Client: The target is thymidylate kinase from Acetobacteraceae: MCGEHVGGKCAVSTRHGVFITLEGGEGVGKSTAALRLTALLREAGHEVVATREPGGTPGAEAIRALLLNADTELTAMAQTMLHFAARADHVARVIRPALARGAVVICDRYSDSTMAYQAYGMGVEIGAVAALTRLIGLTPDITFMLEVPEFVSKLRLNLRGEASDRYERMDAEVMARIAQGFRAIAAAEPARCVVLDGTAPPAEVAARMRGIIQARTGR

The starting nanobody, numbered sequentially, is: QVKLQESGGGLVQPGESLTLSCAVSVRYLDSYVLGWYRQAPGKQREMVASILTNDKAYYLDSVKGRFTVSRDNTKNTVKLQMNSLKPEDTAIYYCNANRLNVLGGYSYWGQGTQVTVSS

Predicted structure:
Amino acid sequence: MCGEHVGGKCAVSTRHGVFITLEGGEGVGKSTAALRLTALLREAGHEVVATREPGGTPGAEAIRALLLNADTELTAMAQTMLHFAARADHVARVIRPALARGAVVICDRYSDSTMAYQAYGMGVEIGAVAALTRLIGLTPDITFMLEVPEFVSKLRLNLRGEASDRYERMDAEVMARIAQGFRAIAAAEPARCVVLDGTAPPAEVAARMRGIIQARTGR
Amino acid sequence: QVKLQESGGGLVQPGESLTLSCAVSVRYLDSYVLGWYRQAPGKQREMVASILTNDKAYYLDSVKGRFTVSRDNTKNTVKLQMNSLKPEDTAIYYCNANRLNVLGGYSYWGQGTQVTVSS
């Protein structure tokens, strides 16, 4: 506990920040939950850096634009490497400096998204993604994985009809594999990962995340 | 625009084989997760086979050991070899291609080809 009454230097070292990631497939409410959680933490007096991947720096945003360009067809491995290039820049320029000054970082998608989408969804080798994750060298303190039941995803797809489903929507089986990827990651790392119900009201989801952060980190 | 064209359907006897083929109008097929789906009258469309960019394949339980999906990235084709056909395999078969990234993706479908296995 640092007393701010001490001039020039704190008698206790500056507290290290907390790195939090939000993960989940499409339509699970991550961005709304992130916004509300950010507000709750700021109301409690914390500095919060809210960010997202791919992106968060001018360089990472340029890589994001390349990944989204429909005219640029990339192999799954090339996409993976670009995600990690964007991540390396983002970690170095935004995330680590924020953590060093004691901020809470809330990042919408991180390495678990690359594992779920590129490995489980597309077939990139899990070992390759794991190796790239190790090269980044920064692991979240807490990862919230928002889930929706499979029937919710199926209902949305079934109600839209065939003509409206021809493109611009991800196939239900691909979505299921990505969801399985997130579940497998959470099962393998239960100390880091917390699975939350993405169908719950956003205020309730944010309050649960807030409570878990306080219990685990004192923030 | 990505276009998919299925061929190879038809009428066959139980126990016979068919090969379905799908031509996919893309520059690089190896960027796509590909699959075959089917829809019988009065039933929901179901995945029959899916093949990932590393050629790992997934199959509907009822067709495992009888059906094989494969891809040719130089000819931009995906095939479904259907052996030991049964009357319950009668359906319209659709080719499917998915291009995805962490921000979403696109799914493209063919018009379908009829497979009928006489009873």

Consultant: All structures and binding outcomes here are computed predictions, not measurements.

Client: Is the mutant with L to I at position 52 an improvement over the starting design?

Consultant: No, it's a large predicted step backward. In CDR2, L52 rests against the target's M122, G123 and R177, while isoleucine reaches only M122. The binder's neighbouring T53 also loses its hydrogen bonds to the M122 backbone. Branching so near the main chain may disturb this close fit. The starting design remains the incumbent.

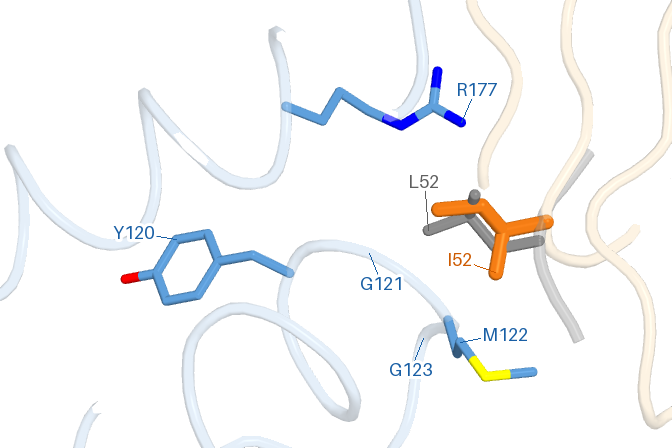
L to I at position 52, with the old side chain gray, the new one orange, and target residues including M122, G123 and R177 blue. Here and below, any dashes link polar atoms that lie close in one sampled model; a bond that most other predictions lack is treated as absent in the text.

Client: Is S to E at position 107 predicted to strengthen or weaken binding?

Consultant: To weaken it, so serine stays. This CDR3 residue touches the target's M170, whereas glutamate lies against its D171. Repulsion between the two negative charges is the likely cost.

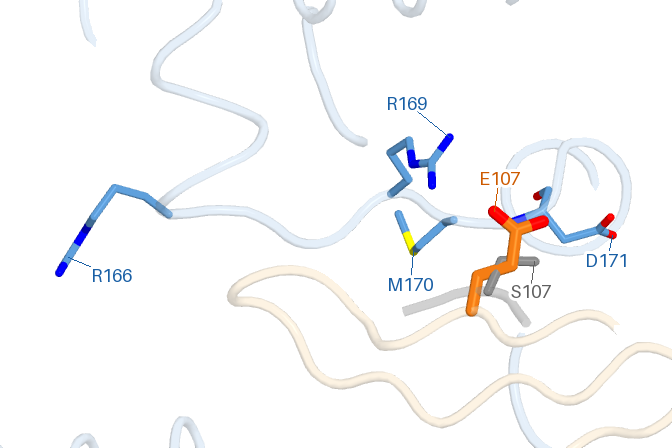
S to E at position 107, with target M170 and D171.

Client: How does Y to W at position 28 affect recognition of the target?

Consultant: Predicted recognition is essentially the same, and the incumbent stands. This CDR1 residue trades a backbone hydrogen bond to target E73 for packing against it, with no apparent benefit from the larger ring.

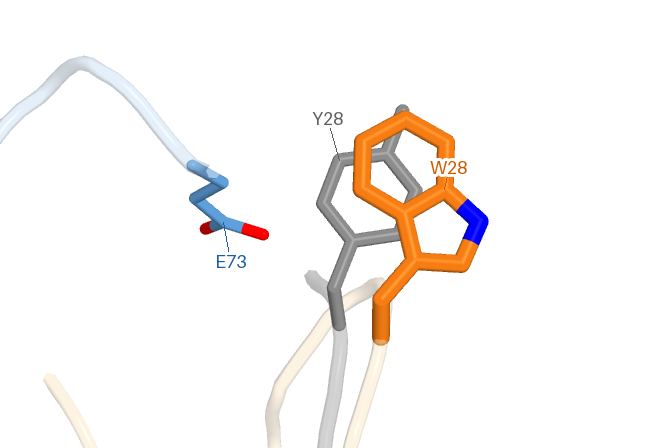
Y to W at position 28, with target E73.

Client: Is the mutant combining L to V at position 103 and Y to F at position 106 a downgrade?

Consultant: No, a predicted upgrade, and it becomes the incumbent. In CDR3, V103 keeps leucine's contacts with target P54, R64 and L68 and adds L67. F106 settles against target A70, whereas tyrosine only grazes Y167 and E168. A better nonpolar fit may outweigh the hydrogen bonds lost to target D171 and R177, though this mutant alone cannot separate the replacements.

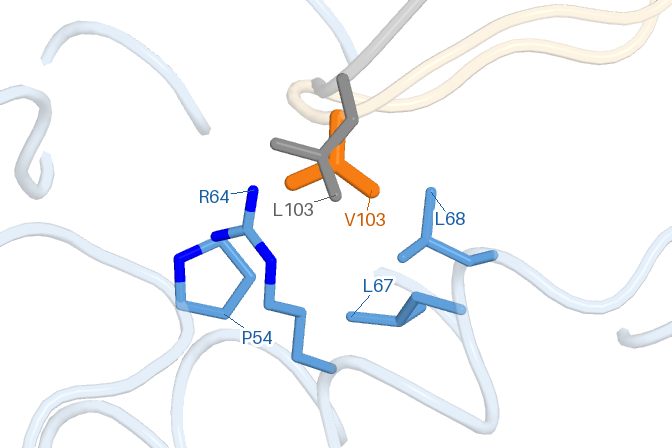
L to V at position 103, with target P54, R64, L67 and L68.

Client: Is F to V at position 106 neutral for binding?

Consultant: Yes, it's predicted to be neutral, and phenylalanine stays. The smaller valine hardly reaches target A70, and binder W109 loses contact with target M170, so neither contact seems decisive.

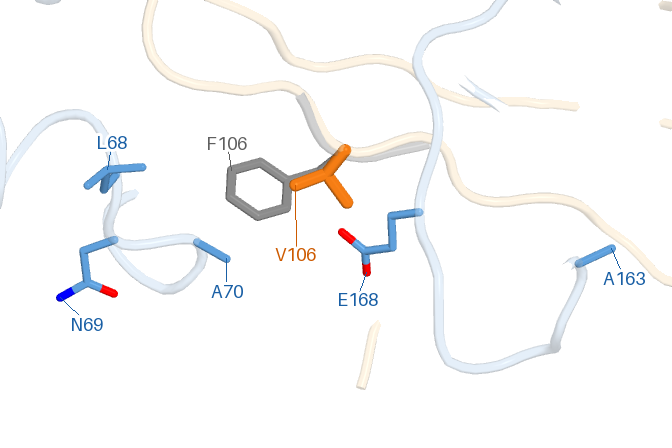
F to V at position 106, with target L68, N69 and A70.

Client: How does G to R at position 105 alter recognition?

Consultant: Predicted recognition improves, giving a new incumbent. Glycine has no lasting contact, while this CDR3 arginine forms a salt bridge with target E26, hydrogen-bonds to Y117 and touches M170, despite approaching the target's positive R109. Binder V102 also gains a backbone hydrogen bond to target H83. The benefit could come from these contacts or from replacing a flexible glycine.

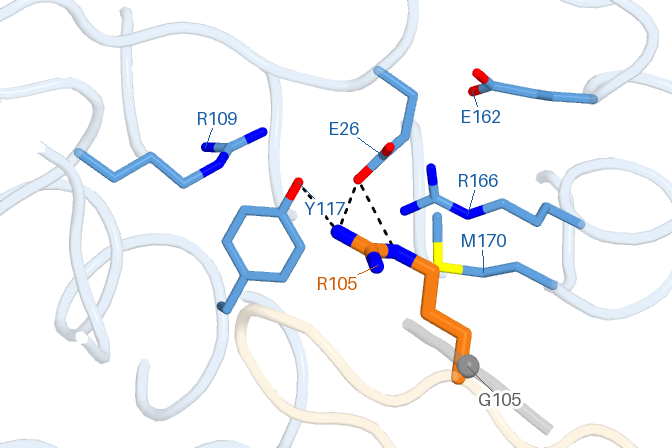
G to R at position 105, with target E26, R109, Y117 and M170.

Client: Does Y to R at position 28, together with L to Y at position 52, improve on the incumbent?

Consultant: No, it's predicted to be on par, so neither is kept. R28 retains the backbone hydrogen bond to target E73 and touches T75. Y52 preserves leucine's contacts with target M122, G123 and R177, adding G121. Position 52 seems to accept a ring that maintains this reach, although the replacements could offset each other.

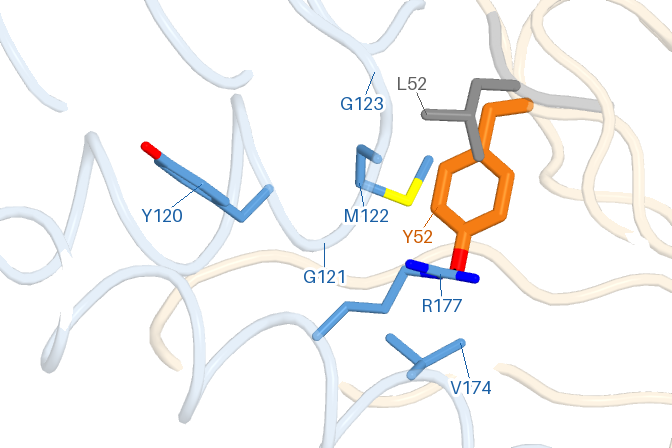
L to Y at position 52, with target G121, M122, G123 and R177.

Client: Is R to A at position 105 expected to strengthen or weaken binding?

Consultant: Neither; predicted binding stays about the same, and arginine remains. Alanine gives up the contacts with target E26, Y117 and M170, but also removes the positive charge near R109. The salt bridge therefore looks dispensable. Perhaps both residues restrain the loop better than glycine.

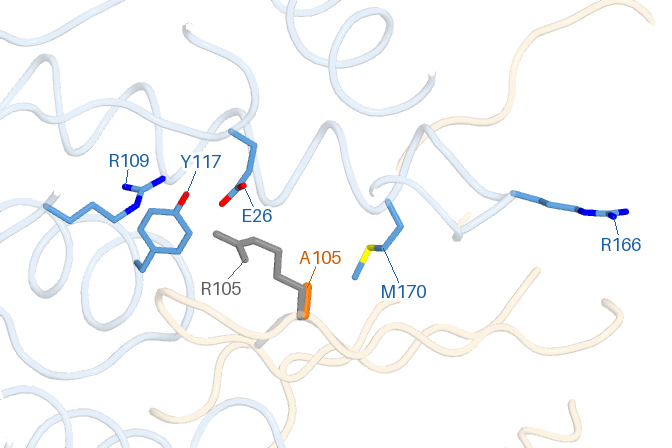
R to A at position 105, with target E26, R109, Y117 and M170.

Client: What does N to T at position 54 do to recognition?

Consultant: Recognition is predicted to suffer, so asparagine stays. In CDR2, N54 lies against target G123 and hydrogen-bonds to its backbone, while threonine scarcely touches it. Binder Y32 also loses its hold on target E73. The shorter, branched side chain probably cannot reproduce the amide's fit.

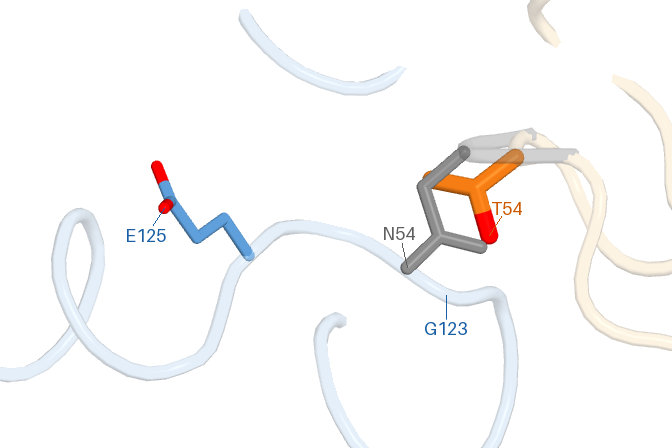
N to T at position 54, with target G123 and E125.

Client: Should F to Y at position 106 be considered a downgrade?

Consultant: No, the prediction is a lateral move, leaving the incumbent in place. Phenylalanine lies along target L68, N69 and A70; tyrosine keeps the A70 contact and hydrogen-bonds to the L68 backbone. Since restoring tyrosine has no evident cost, V103 probably accounts for the earlier paired gain.

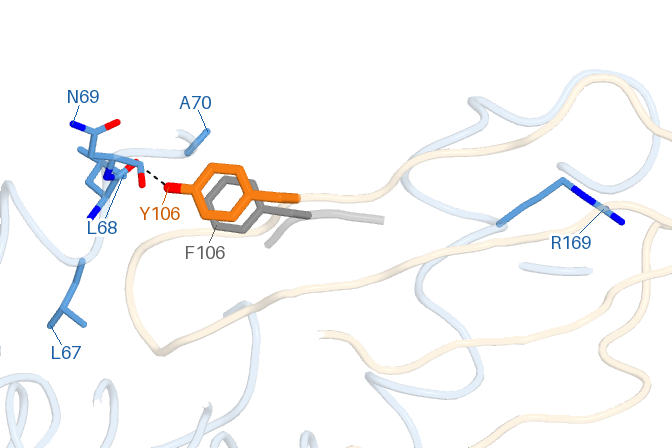
F to Y at position 106, with target L68, N69 and A70.

Client: Is V to E at position 26 a neutral replacement?

Consultant: No, it's predicted to be detrimental, and valine stays. This CDR1 valine only brushes target E73, whereas glutamate presses a like charge against it. Binder R27 and Y32 lose their hydrogen bonds to E73, suggesting that repulsion unsettles the loop's grip.

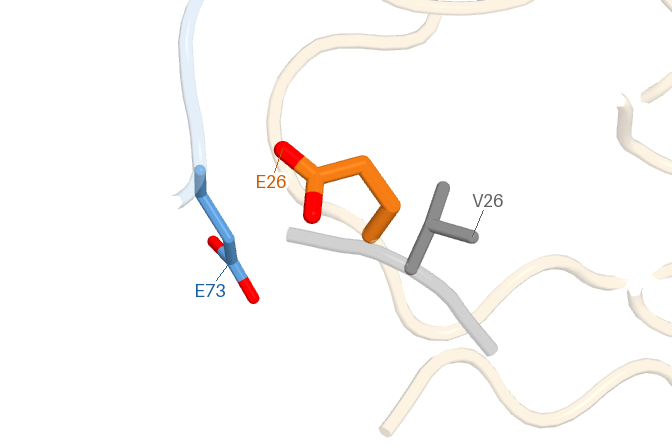
V to E at binder position 26, with target E73.

Client: How does L to F at position 100 change recognition?

Consultant: Modelled recognition improves, and this mutant becomes the incumbent. In CDR3, phenylalanine keeps leucine's contacts with target Y117, M122 and V174 and adds G121 and M170, while its backbone hydrogen-bonds to Q79 and Q118. The larger ring plausibly fills this mostly hydrophobic pocket more completely.

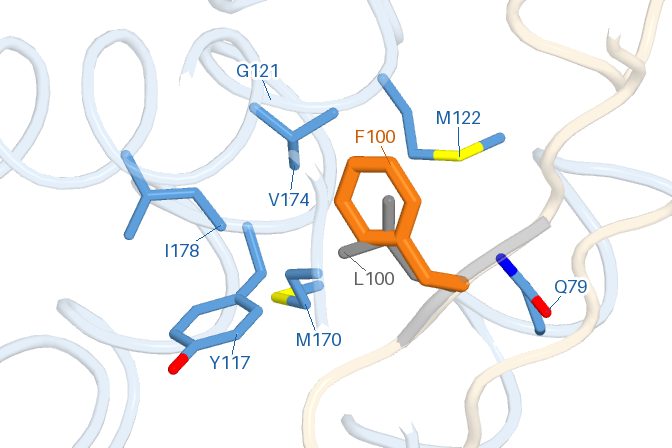
L to F at position 100, with target Y117, G121, M122, M170 and V174.

Client: Is R to G at position 105 an improvement over the incumbent?

Consultant: No, it's a predicted step backward, so arginine stays. Glycine loses the salt bridge to target E26 and the packing against E168 and M170. Yet the earlier alanine mutant holds level without steady contacts, so glycine's flexibility is the likelier problem.

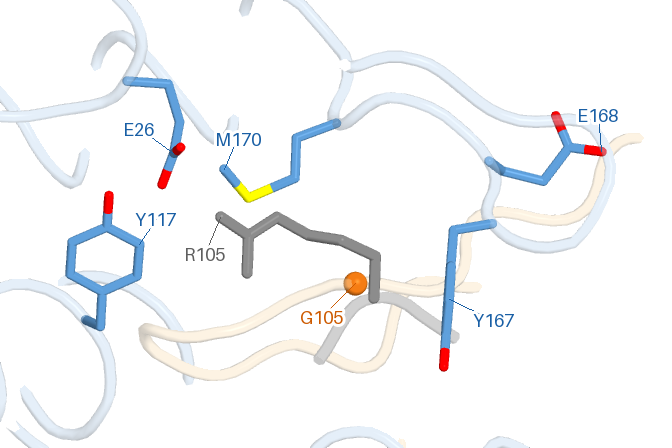
R to G at position 105, with target E26, E168 and M170.

Client: Is N to K at position 101 predicted to strengthen or weaken binding?

Consultant: To weaken it greatly, and the incumbent stands. In CDR3, N101 nestles against target L67, Q79 and H83, hydrogen-bonding to Q79 and the L67 backbone. Lysine bonds to the backbone of target L67, N69 and T72 but abandons Q79 and H83. This site apparently suits a compact, neutral amide better than a long, charged chain.

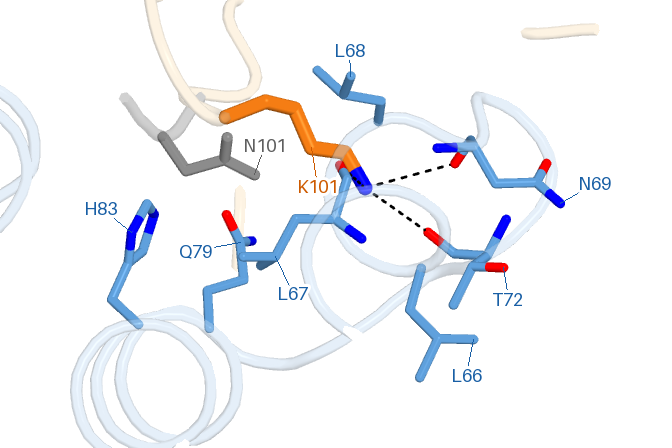
N to K at position 101, with target L67, N69, T72, Q79 and H83.

Client: What is the effect of Y to S at position 28 on recognition?

Consultant: Predicted recognition looks essentially unchanged, so tyrosine remains. Serine only skims target E73, giving up tyrosine's backbone hydrogen bond and its packing along E73, L74 and T75. New hydrogen bonds from binder D30 and S31 to the nearby target backbone may compensate.

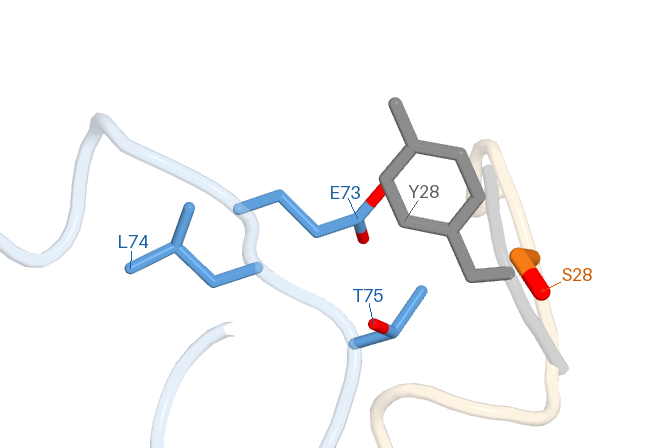
Y to S at position 28, with target E73, L74 and T75.

Client: Which design comes out best overall?

Consultant: The incumbent carrying L to F at position 100, L to V at position 103, G to R at position 105 and Y to F at position 106. Its predicted binding is far better than the starting design's, with a confidently modelled interface. Its sequence is: QVKLQESGGGLVQPGESLTLSCAVSVRYLDSYVLGWYRQAPGKQREMVASILTNDKAYYLDSVKGRFTVSRDNTKNTVKLQMNSLKPEDTAIYYCNANRFNVVGRFSYWGQGTQVTVSS

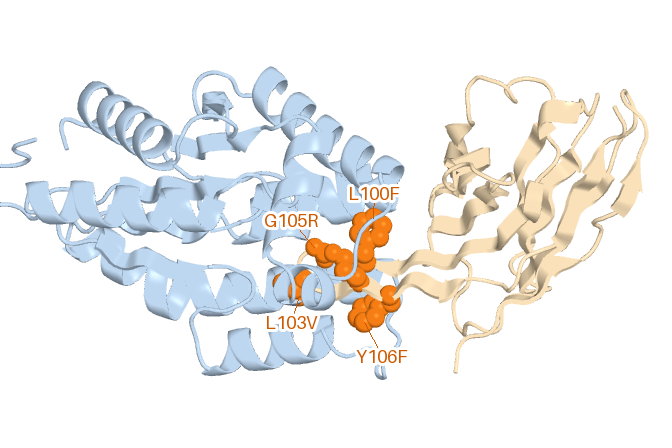
The final complex, with the target pale blue, the binder pale orange, and side chains that differ from the start as orange spheres.

Client: What does this target want from a binder?

Consultant: The predictions favor a closely fitted CDR3: phenylalanine at 100 among target Y117, M122 and V174, a compact amide at 101 beside Q79 and H83, and probably valine at 103 against L67 and L68. Position 105 accepts arginine or alanine. In CDR2, they favor leucine, or possibly tyrosine, at 52 and asparagine at 54, flanking T53 as it bonds to the target's M122 backbone. CDR1 holds target E73 through R27 and Y32, while binder positions 28 and 106 tolerate varied side chains.

They disfavor isoleucine at 52, threonine at 54, lysine at 101, glycine at 105, and glutamate at binder positions 26 and 107, where it meets the target's acidic E73 and D171.